# Mutations in a minibinder against a SUF system NifU family protein

The target is a bacterial SUF system NifU family Fe-S cluster assembly protein.

Target sequence: MTAGKPAGIPEPQLDDLYQEIIFDHYRSPRNKGPMPDAMVSCQQDNPFCGDEITVELKVADGVVSDLMFDGRGCSISQASASMMTEELQGKPVDEALEFAAHFRGLMQGKDDDGEWDELGDLEALKGVTKFAVRVKCATLAWSTFAEAAGQASHDG

Starting binder sequence: HESPEEEFLRQLRQLFRFFRKMAARFARDYLASPSPEGLREFRRDMEFLDNFFAEPLEDIIALYLANQ

Predicted structure:
Amino acid sequence: MTAGKPAGIPEPQLDDLYQEIIFDHYRSPRNKGPMPDAMVSCQQDNPFCGDEITVELKVADGVVSDLMFDGRGCSISQASASMMTEELQGKPVDEALEFAAHFRGLMQGKDDDGEWDELGDLEALKGVTKFAVRVKCATLAWSTFAEAAGQASHDG
Amino acid sequence: HESPEEEFLRQLRQLFRFFRKMAARFARDYLASPSPEGLREFRRDMEFLDNFFAEPLEDIIALYLANQ
Repeated sequence: MTAGKPAGIPEPQLDDLYQEIIFDHYRSPRNKGPMPDAMVSCQQDNPFCGDEITVELKVADGVVSDLMFDGRGCSISQASASMMTEELQGKPVDEALEFAAHFRGLMQGKDDDGEWDELGDLEALKGVTKFAVRVKCATLAWSTFAEAAGQASHDG
Repeated sequence: HESPEEEFLRQLRQLFRFFRKMAARFARDYLASPSPEGLREFRRDMEFLDNFFAEPLEDIIALYLANQ
């Protein structure tokens, strides 16, 4: 058994798993569609590729009780939005906002060793960080959520 | 040590390997129990796969050009 390389060269054998996770969320998005009776509805777009994400939510007792997305865009923006709804639904609003800010930081290169390891399916997006245009795709839903959740907190 | 050309070819090979794997899986799923509904699912799955393939291909090209 050889020791790991000191330079930390990325391991290519994980790319197939990450592509499959991203493709699954793109092909079979979770929580995509309209939300009747949404408390807040926010929409943002990515001017570089035309991605458009709408986030709708409800807050009950300080918790993100319902969370949906809709829109159009590249597979990365759709998959990231799908993963976001699974991660943030059921969280206290403050914790969800902190999680969203943390994820956006990781996508923008504020990486600490091991912080990706506990993100579940979101770890699949780590490889996207080397593609600058895709970083915006991956974070669009999360910034839209932060806007929506901020409005819901002020209303409640 | 990986040159931009080596990275380009490696990433392209990985993308084609993924495409073949998924296409073969969808084909085997349809052929294991053929039906009109299964054929519509196979066509839909292949359409998603085709759209998914085009995006990372453009990213691989852009990464190579950025390293020139």

All structures and binding effects described here are computed, and none is measured.

## The target's aromatic patches

Round 1 changes binder leucine 63, which rests against target Phe131, to tyrosine. Per the model, the mutation probably does not alter affinity. Tyr63 keeps no stable contact, suggesting that this packing contributes little. Leucine stays.

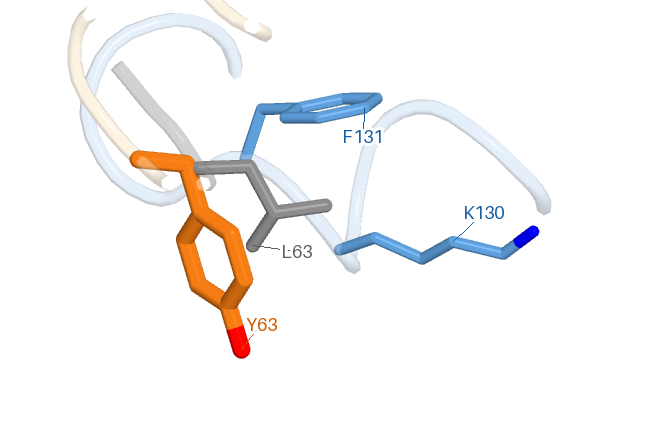
Leucine 63 to tyrosine near target Lys130 and Phe131, with the old side chain gray, the new orange and target residues blue. Dashes in these pictures mark polar contacts in a single prediction; the text goes by what most predictions agree on, which may be fewer bonds.

Round 2 changes binder phenylalanine 18, which lies against target Gln19, Glu20 and Phe23, to asparagine. In its presence, predicted binding appears unaffected. Asn18 hydrogen-bonds to target Asp16 and Gln19, perhaps offsetting the lost ring. Phenylalanine stays.

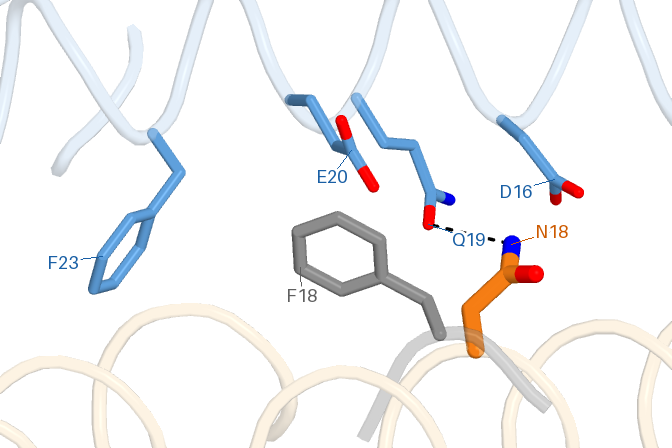
Phenylalanine 18 to asparagine near target Asp16, Gln19, Glu20 and Phe23.

Round 3 changes binder phenylalanine 52, which contacts target Ile22, Phe23, Tyr26 and Ser75, to valine. Afterward, modelled affinity is lower, and the mutation is dropped. Valine no longer reaches Ile22 or Ser75, probably leaving this surface underfilled.

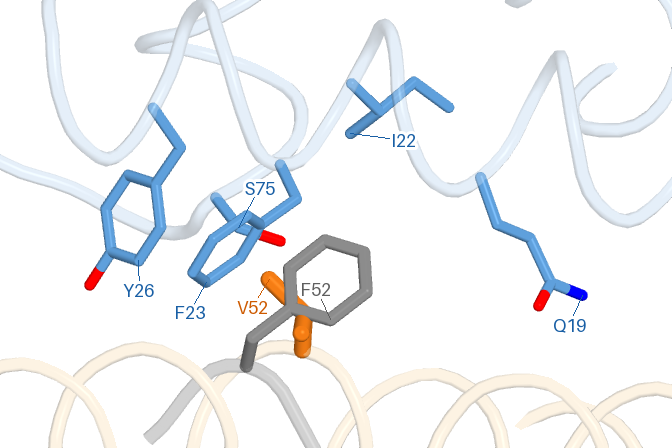
Phenylalanine 52 to valine near target Ile22, Phe23, Tyr26 and Ser75.

Round 4 changes binder phenylalanine 48, which covers target Phe23, Tyr26 and Arg27, to isoleucine. This is predicted to strengthen binding and becomes the running best. Ile48 touches the same residues, so contacts alone do not explain the gain.

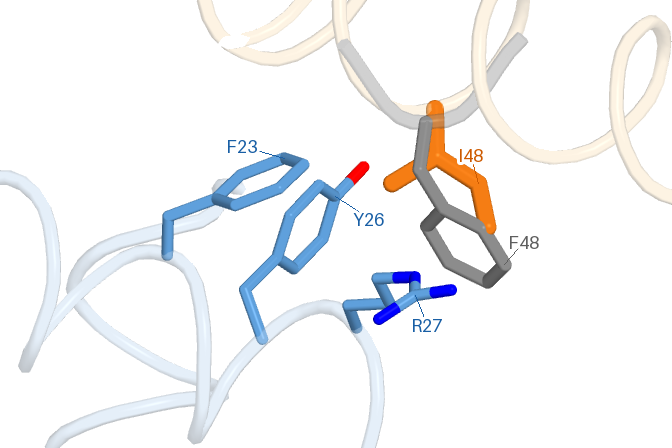
Phenylalanine 48 to isoleucine near target Phe23, Tyr26 and Arg27.

Round 5 changes binder phenylalanine 18, still against target Gln19, Glu20 and Phe23, to tyrosine. The prediction places it far below the running best. No reliable binding arrangement emerges. Since the smaller asparagine is tolerated, the added hydroxyl may simply lack room.

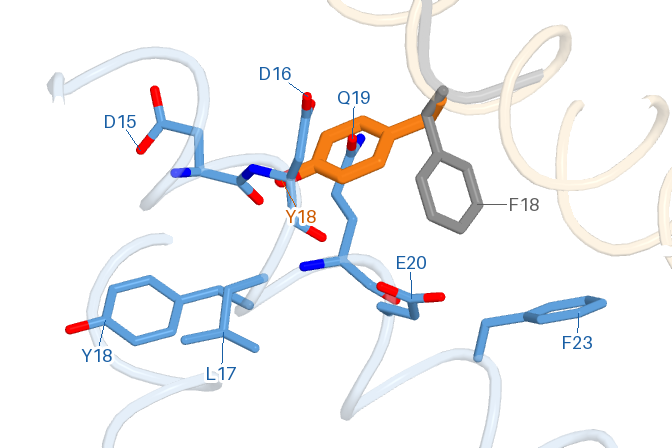
Phenylalanine 18 to tyrosine, overlaid on the earlier design's pose, near target Gln19, Glu20 and Phe23.

Round 6 changes binder isoleucine 48, which meets target Phe23, Tyr26 and Arg27, to alanine. Per the model, this probably lowers affinity sharply. Ala48 loses Tyr26, and binder Arg17 loses its salt bridge to target Asp16. A methyl group seems too small here, and isoleucine stays.

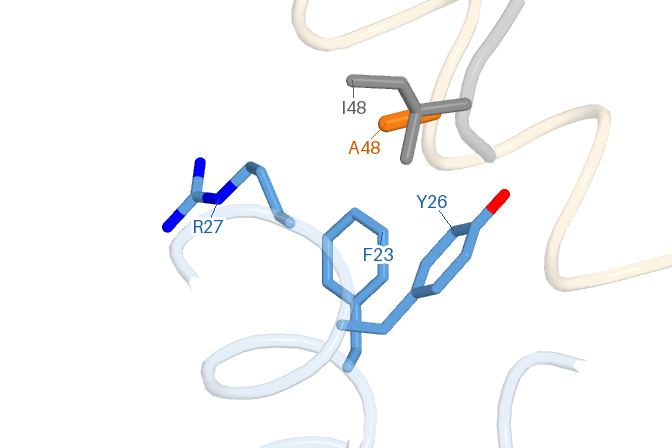
Isoleucine 48 to alanine near target Phe23, Tyr26 and Arg27.

## Target Gln19 and the surrounding surface

Round 7 changes binder glutamine 14, which touches target Asp15 and hydrogen-bonds to target Gln19, to serine. With serine present, computed binding appears unaffected. Its hydroxyl preserves the bond to Gln19, so the longer chain seems dispensable. Glutamine stays.

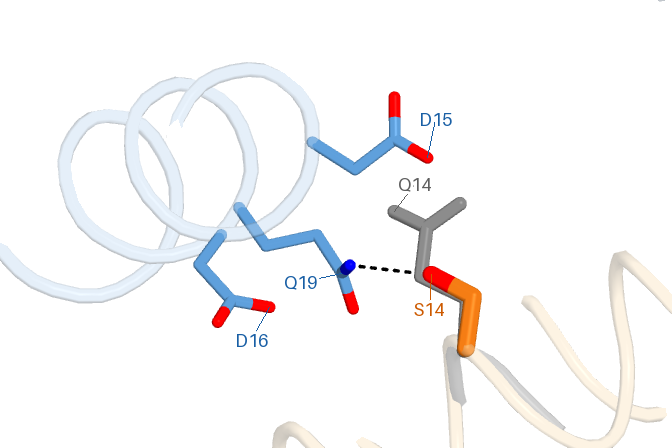
Glutamine 14 to serine near target Asp15, Asp16 and Gln19.

Round 8 changes binder proline 56, which has no stable target contact, to glutamine. After this mutation, predicted affinity is much higher, giving a new running best. Gln56 only grazes target Gln19. Proline cannot donate a backbone hydrogen bond, so replacing it may steady the second helix, which carries binder Phe52, Glu55 and Asp59.

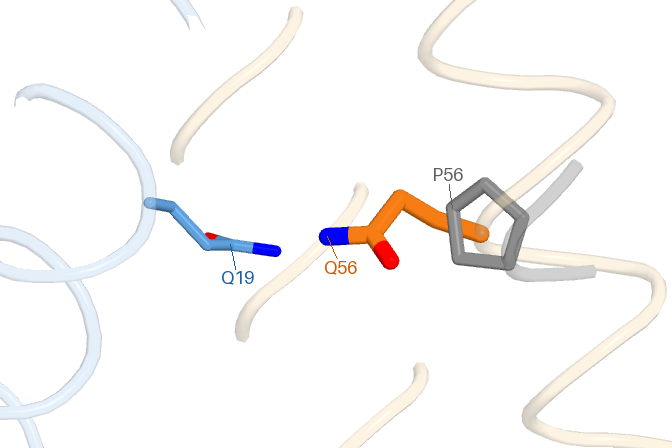
Proline 56 to glutamine near target Gln19.

Round 9 changes binder lysine 21, salt-bridged to target Glu20, to arginine. This is predicted to leave binding unchanged. Arg21 keeps the bridge, suggesting that either positive side chain serves. Lysine stays.

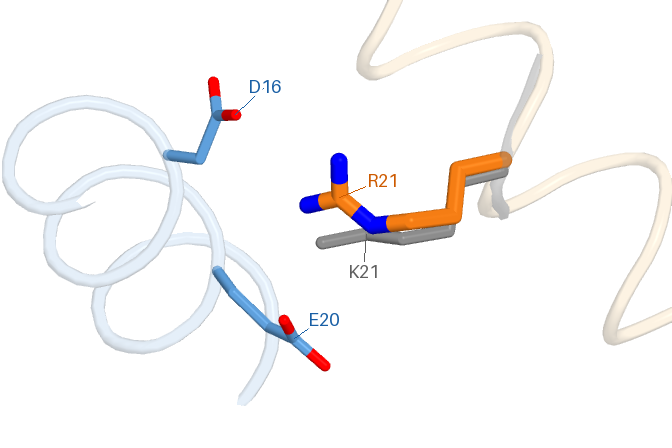
Lysine 21 to arginine near target Asp16 and Glu20.

Round 10 again changes binder leucine 63, still against target Phe131, to tyrosine. The prediction places it level with the running best. Tyr63 now contacts target Lys130 and Phe131, apparently without net benefit, and is not kept.

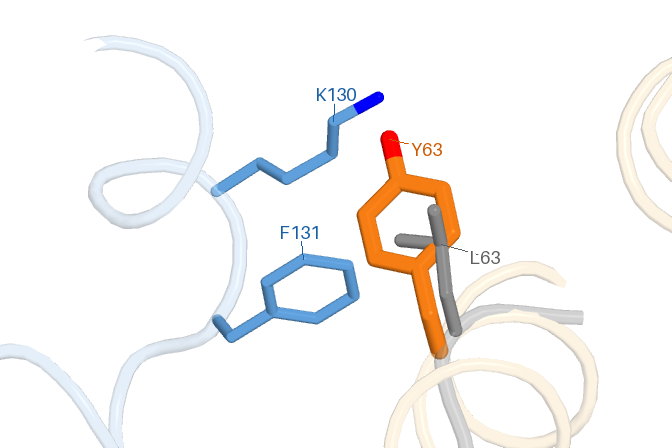
Leucine 63 to tyrosine near target Lys130 and Phe131.

Round 11 changes binder glutamate 55 to tryptophan. The glutamate touches target Cys74 and hydrogen-bonds to the backbone and side chain of target Ser75. Per the model, the mutation probably lowers affinity greatly. Trp55 lies against target Cys74 and Arg134 but loses the Ser75 bonds, which bulk evidently cannot replace. Glutamate stays.

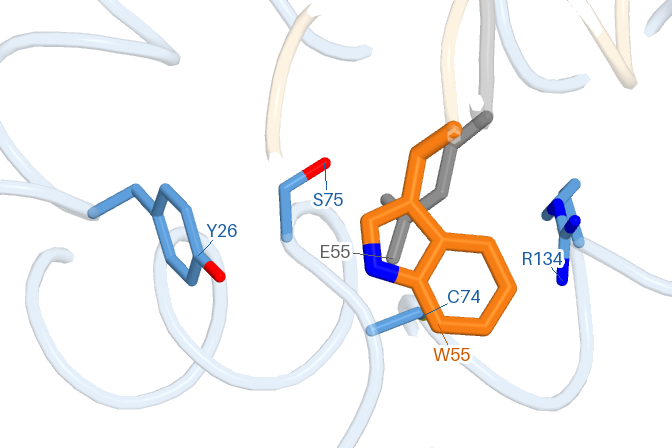
Glutamate 55 to tryptophan near target Cys74, Ser75 and Arg134.

Round 12 changes binder glutamine 14, now hydrogen-bonded to target Gln19 and the target Asp15 backbone, to histidine. In its presence, modelled binding appears unaffected. His14 merely brushes target Pro12, Asp16 and Gln19, suggesting that those bonds add little. Glutamine stays.

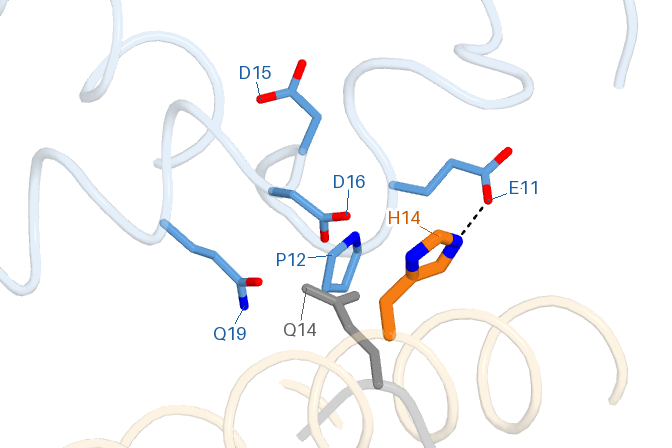
Glutamine 14 to histidine near target Pro12, Asp15, Asp16 and Gln19.

Round 13 changes binder leucine 49, which rests on target Phe23, to threonine. Afterward, expected affinity is about the same. The smaller Thr49 still reaches that ring, which may suffice. Leucine stays.

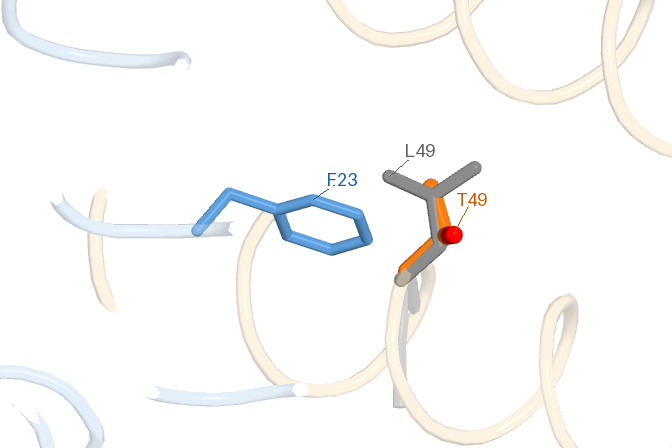
Leucine 49 to threonine near target Phe23.

## The target's charged residues and their neighbors

Round 14 changes binder leucine 15 to alanine, arginine 25 to valine, glutamate 41 to leucine and isoleucine 48 to valine. Beforehand, Leu15 grazes target Gln19, Arg25 pairs with target Glu20, Glu41 has no stable contact, and Ile48 covers target Phe23, Tyr26 and Arg27. The prediction places the combination far below the running best. Val25 loses the salt bridge, while Val48 keeps its partners with less bulk. Either could contribute, but neither is tested alone.

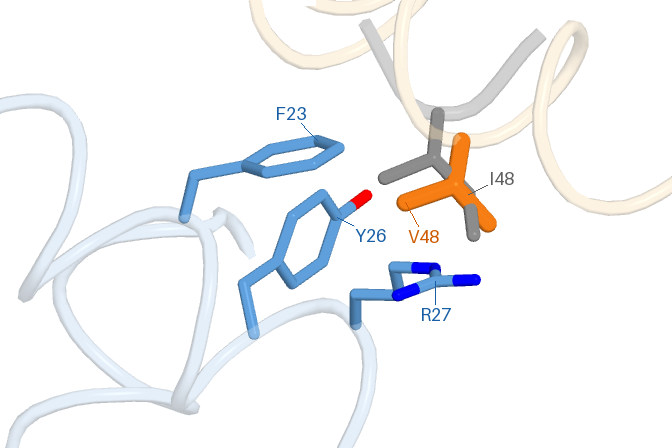
Isoleucine 48 to valine near target Phe23, Tyr26 and Arg27.

Round 15 changes binder serine 3 to threonine, glutamine 11 to methionine, lysine 21 to arginine and leucine 31 to alanine. Beforehand, Gln11 brushes target Lys130, Lys21 pairs with target Glu20, and the others lack stable contacts. Per the model, the combination probably boosts affinity, and it becomes the running best. Met11 settles against target Lys130 and Phe131, and Arg21 bridges target Asp16 as well as Glu20. Added nonpolar contact and charge pairing may both help, but no single mutation can be credited, and Arg21 alone is neutral in round 9.

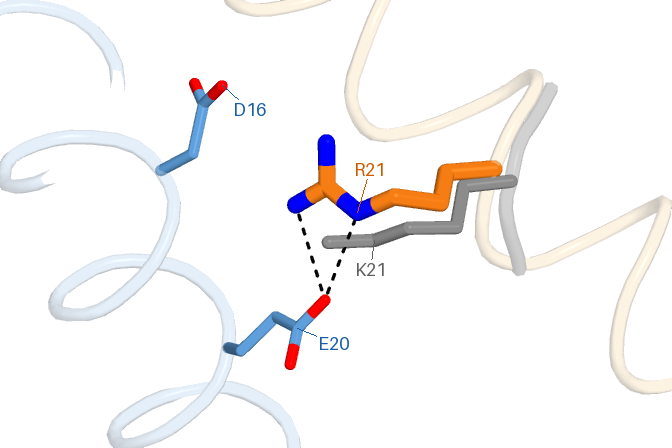
Lysine 21 to arginine near target Asp16 and Glu20.

Round 16 changes binder arginine 17 to lysine, arginine 21 to tyrosine, glutamate 41 to tyrosine and asparagine 51 to serine. Both arginines pair with target Asp16, and Arg21 also with target Glu20, while Glu41 and Asn51 graze target Arg27 and Tyr26, respectively. With these mutations, predicted binding appears diminished, and none is kept. Lys17 retains its bridge, but Tyr21 only brushes Glu20. The lost charge is a plausible but unisolated cause.

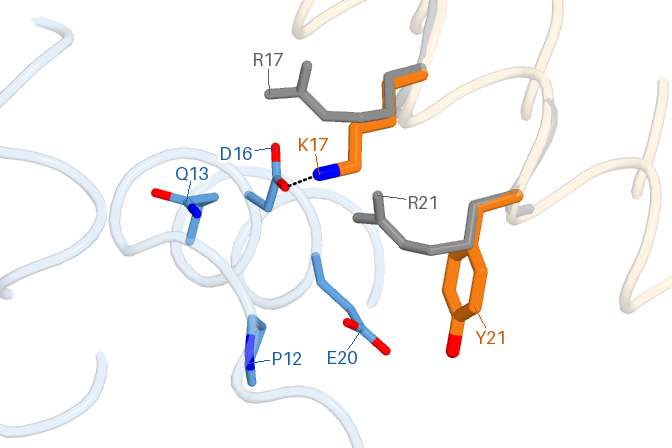
Arginine 17 to lysine and arginine 21 to tyrosine near target Asp16 and Glu20.

Round 17 changes binder glutamate 7, salt-bridged to target Lys130, to aspartate. Afterward, computed affinity is about the same. The shorter acid keeps the bridge, while binder Met11 loses its target contacts, which suggests they are not essential. Glutamate stays.

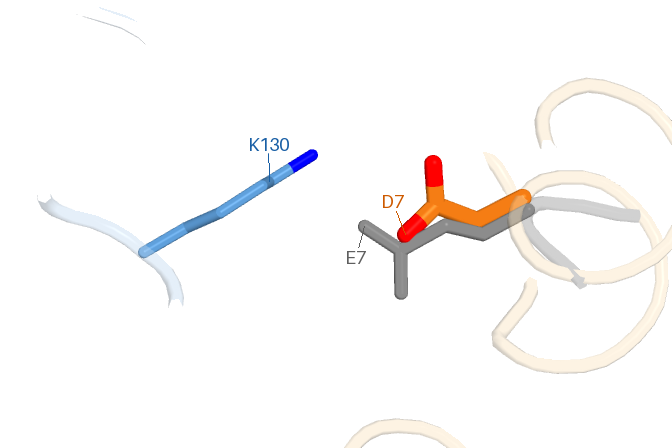
Glutamate 7 to aspartate near target Lys130.

Round 18 changes binder glutamine 14, arginine 17 and leucine 49 to methionine, and glutamate 41 to valine. The original residues meet target Asp15, Asp16, Phe23 and, faintly, Arg27, respectively. The combination is predicted to weaken binding and is dropped. Met14 and Met49 maintain packing, but position 14 loses its hydrogen bond and position 17 its salt bridge. Given the tolerance at position 14, the missing charge is the likelier cause, though it is not isolated.

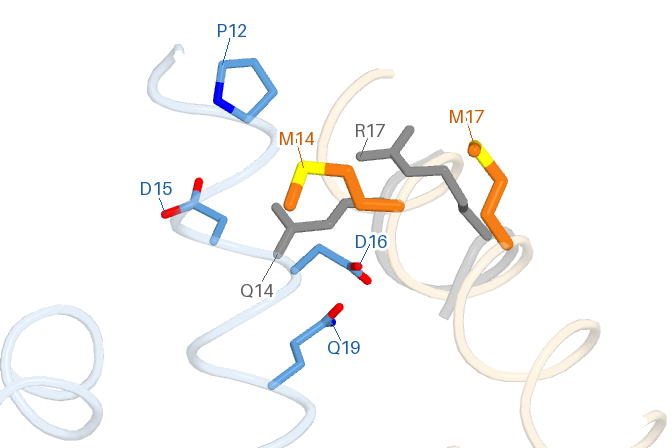
Glutamine 14 to methionine and arginine 17 to methionine near target Asp15, Asp16 and Gln19.

## The whole interface

The best design comes from round 15 and is predicted to bind far better than the start. It carries the new binder residues Thr3, Met11, Arg21, Ala31, Ile48 and Gln56.

Final binder sequence: HETPEEEFLRMLRQLFRFFRRMAARFARDYAASPSPEGLREFRRDMEILDNFFAEQLEDIIALYLANQ

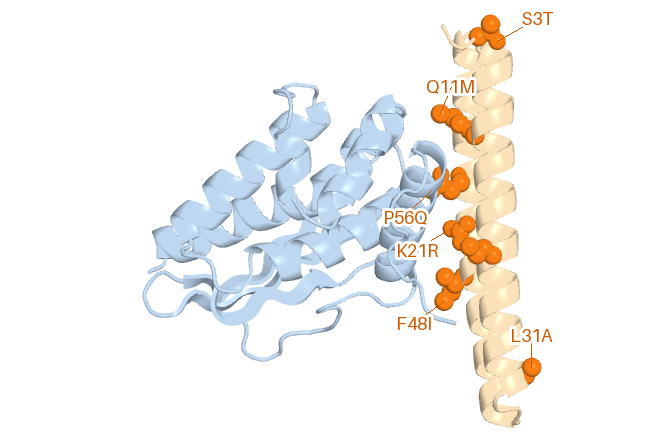
The final complex, with the target pale blue, the binder pale orange and side chains that differ from the start as orange spheres.

The predictions favor a nonpolar cluster around target Phe23, formed by binder Phe18, Met22, Phe26, Ile48, Leu49 and Phe52. Fit appears to matter: position 48 prefers isoleucine to phenylalanine or alanine, position 52 prefers phenylalanine to valine, and position 18 accepts asparagine but not tyrosine.

Around this cluster, they favor positive side chains at binder positions 17, 21 and 25, facing target Asp16 and Glu20, although that evidence comes from combined mutations. They also favor a hydrogen-bond acceptor such as glutamate at position 55 for target Ser75. Binder Glu7, Asp45 and Asp59 pair with target Lys130, Arg27 and Arg134, respectively, though no round removes these charges. Binder positions 14 and 63 tolerate the single substitutions tried. The predictions argue against tryptophan at position 55, against stripping positive charge opposite the target's acidic patch, and against proline at position 56 within the binding helix.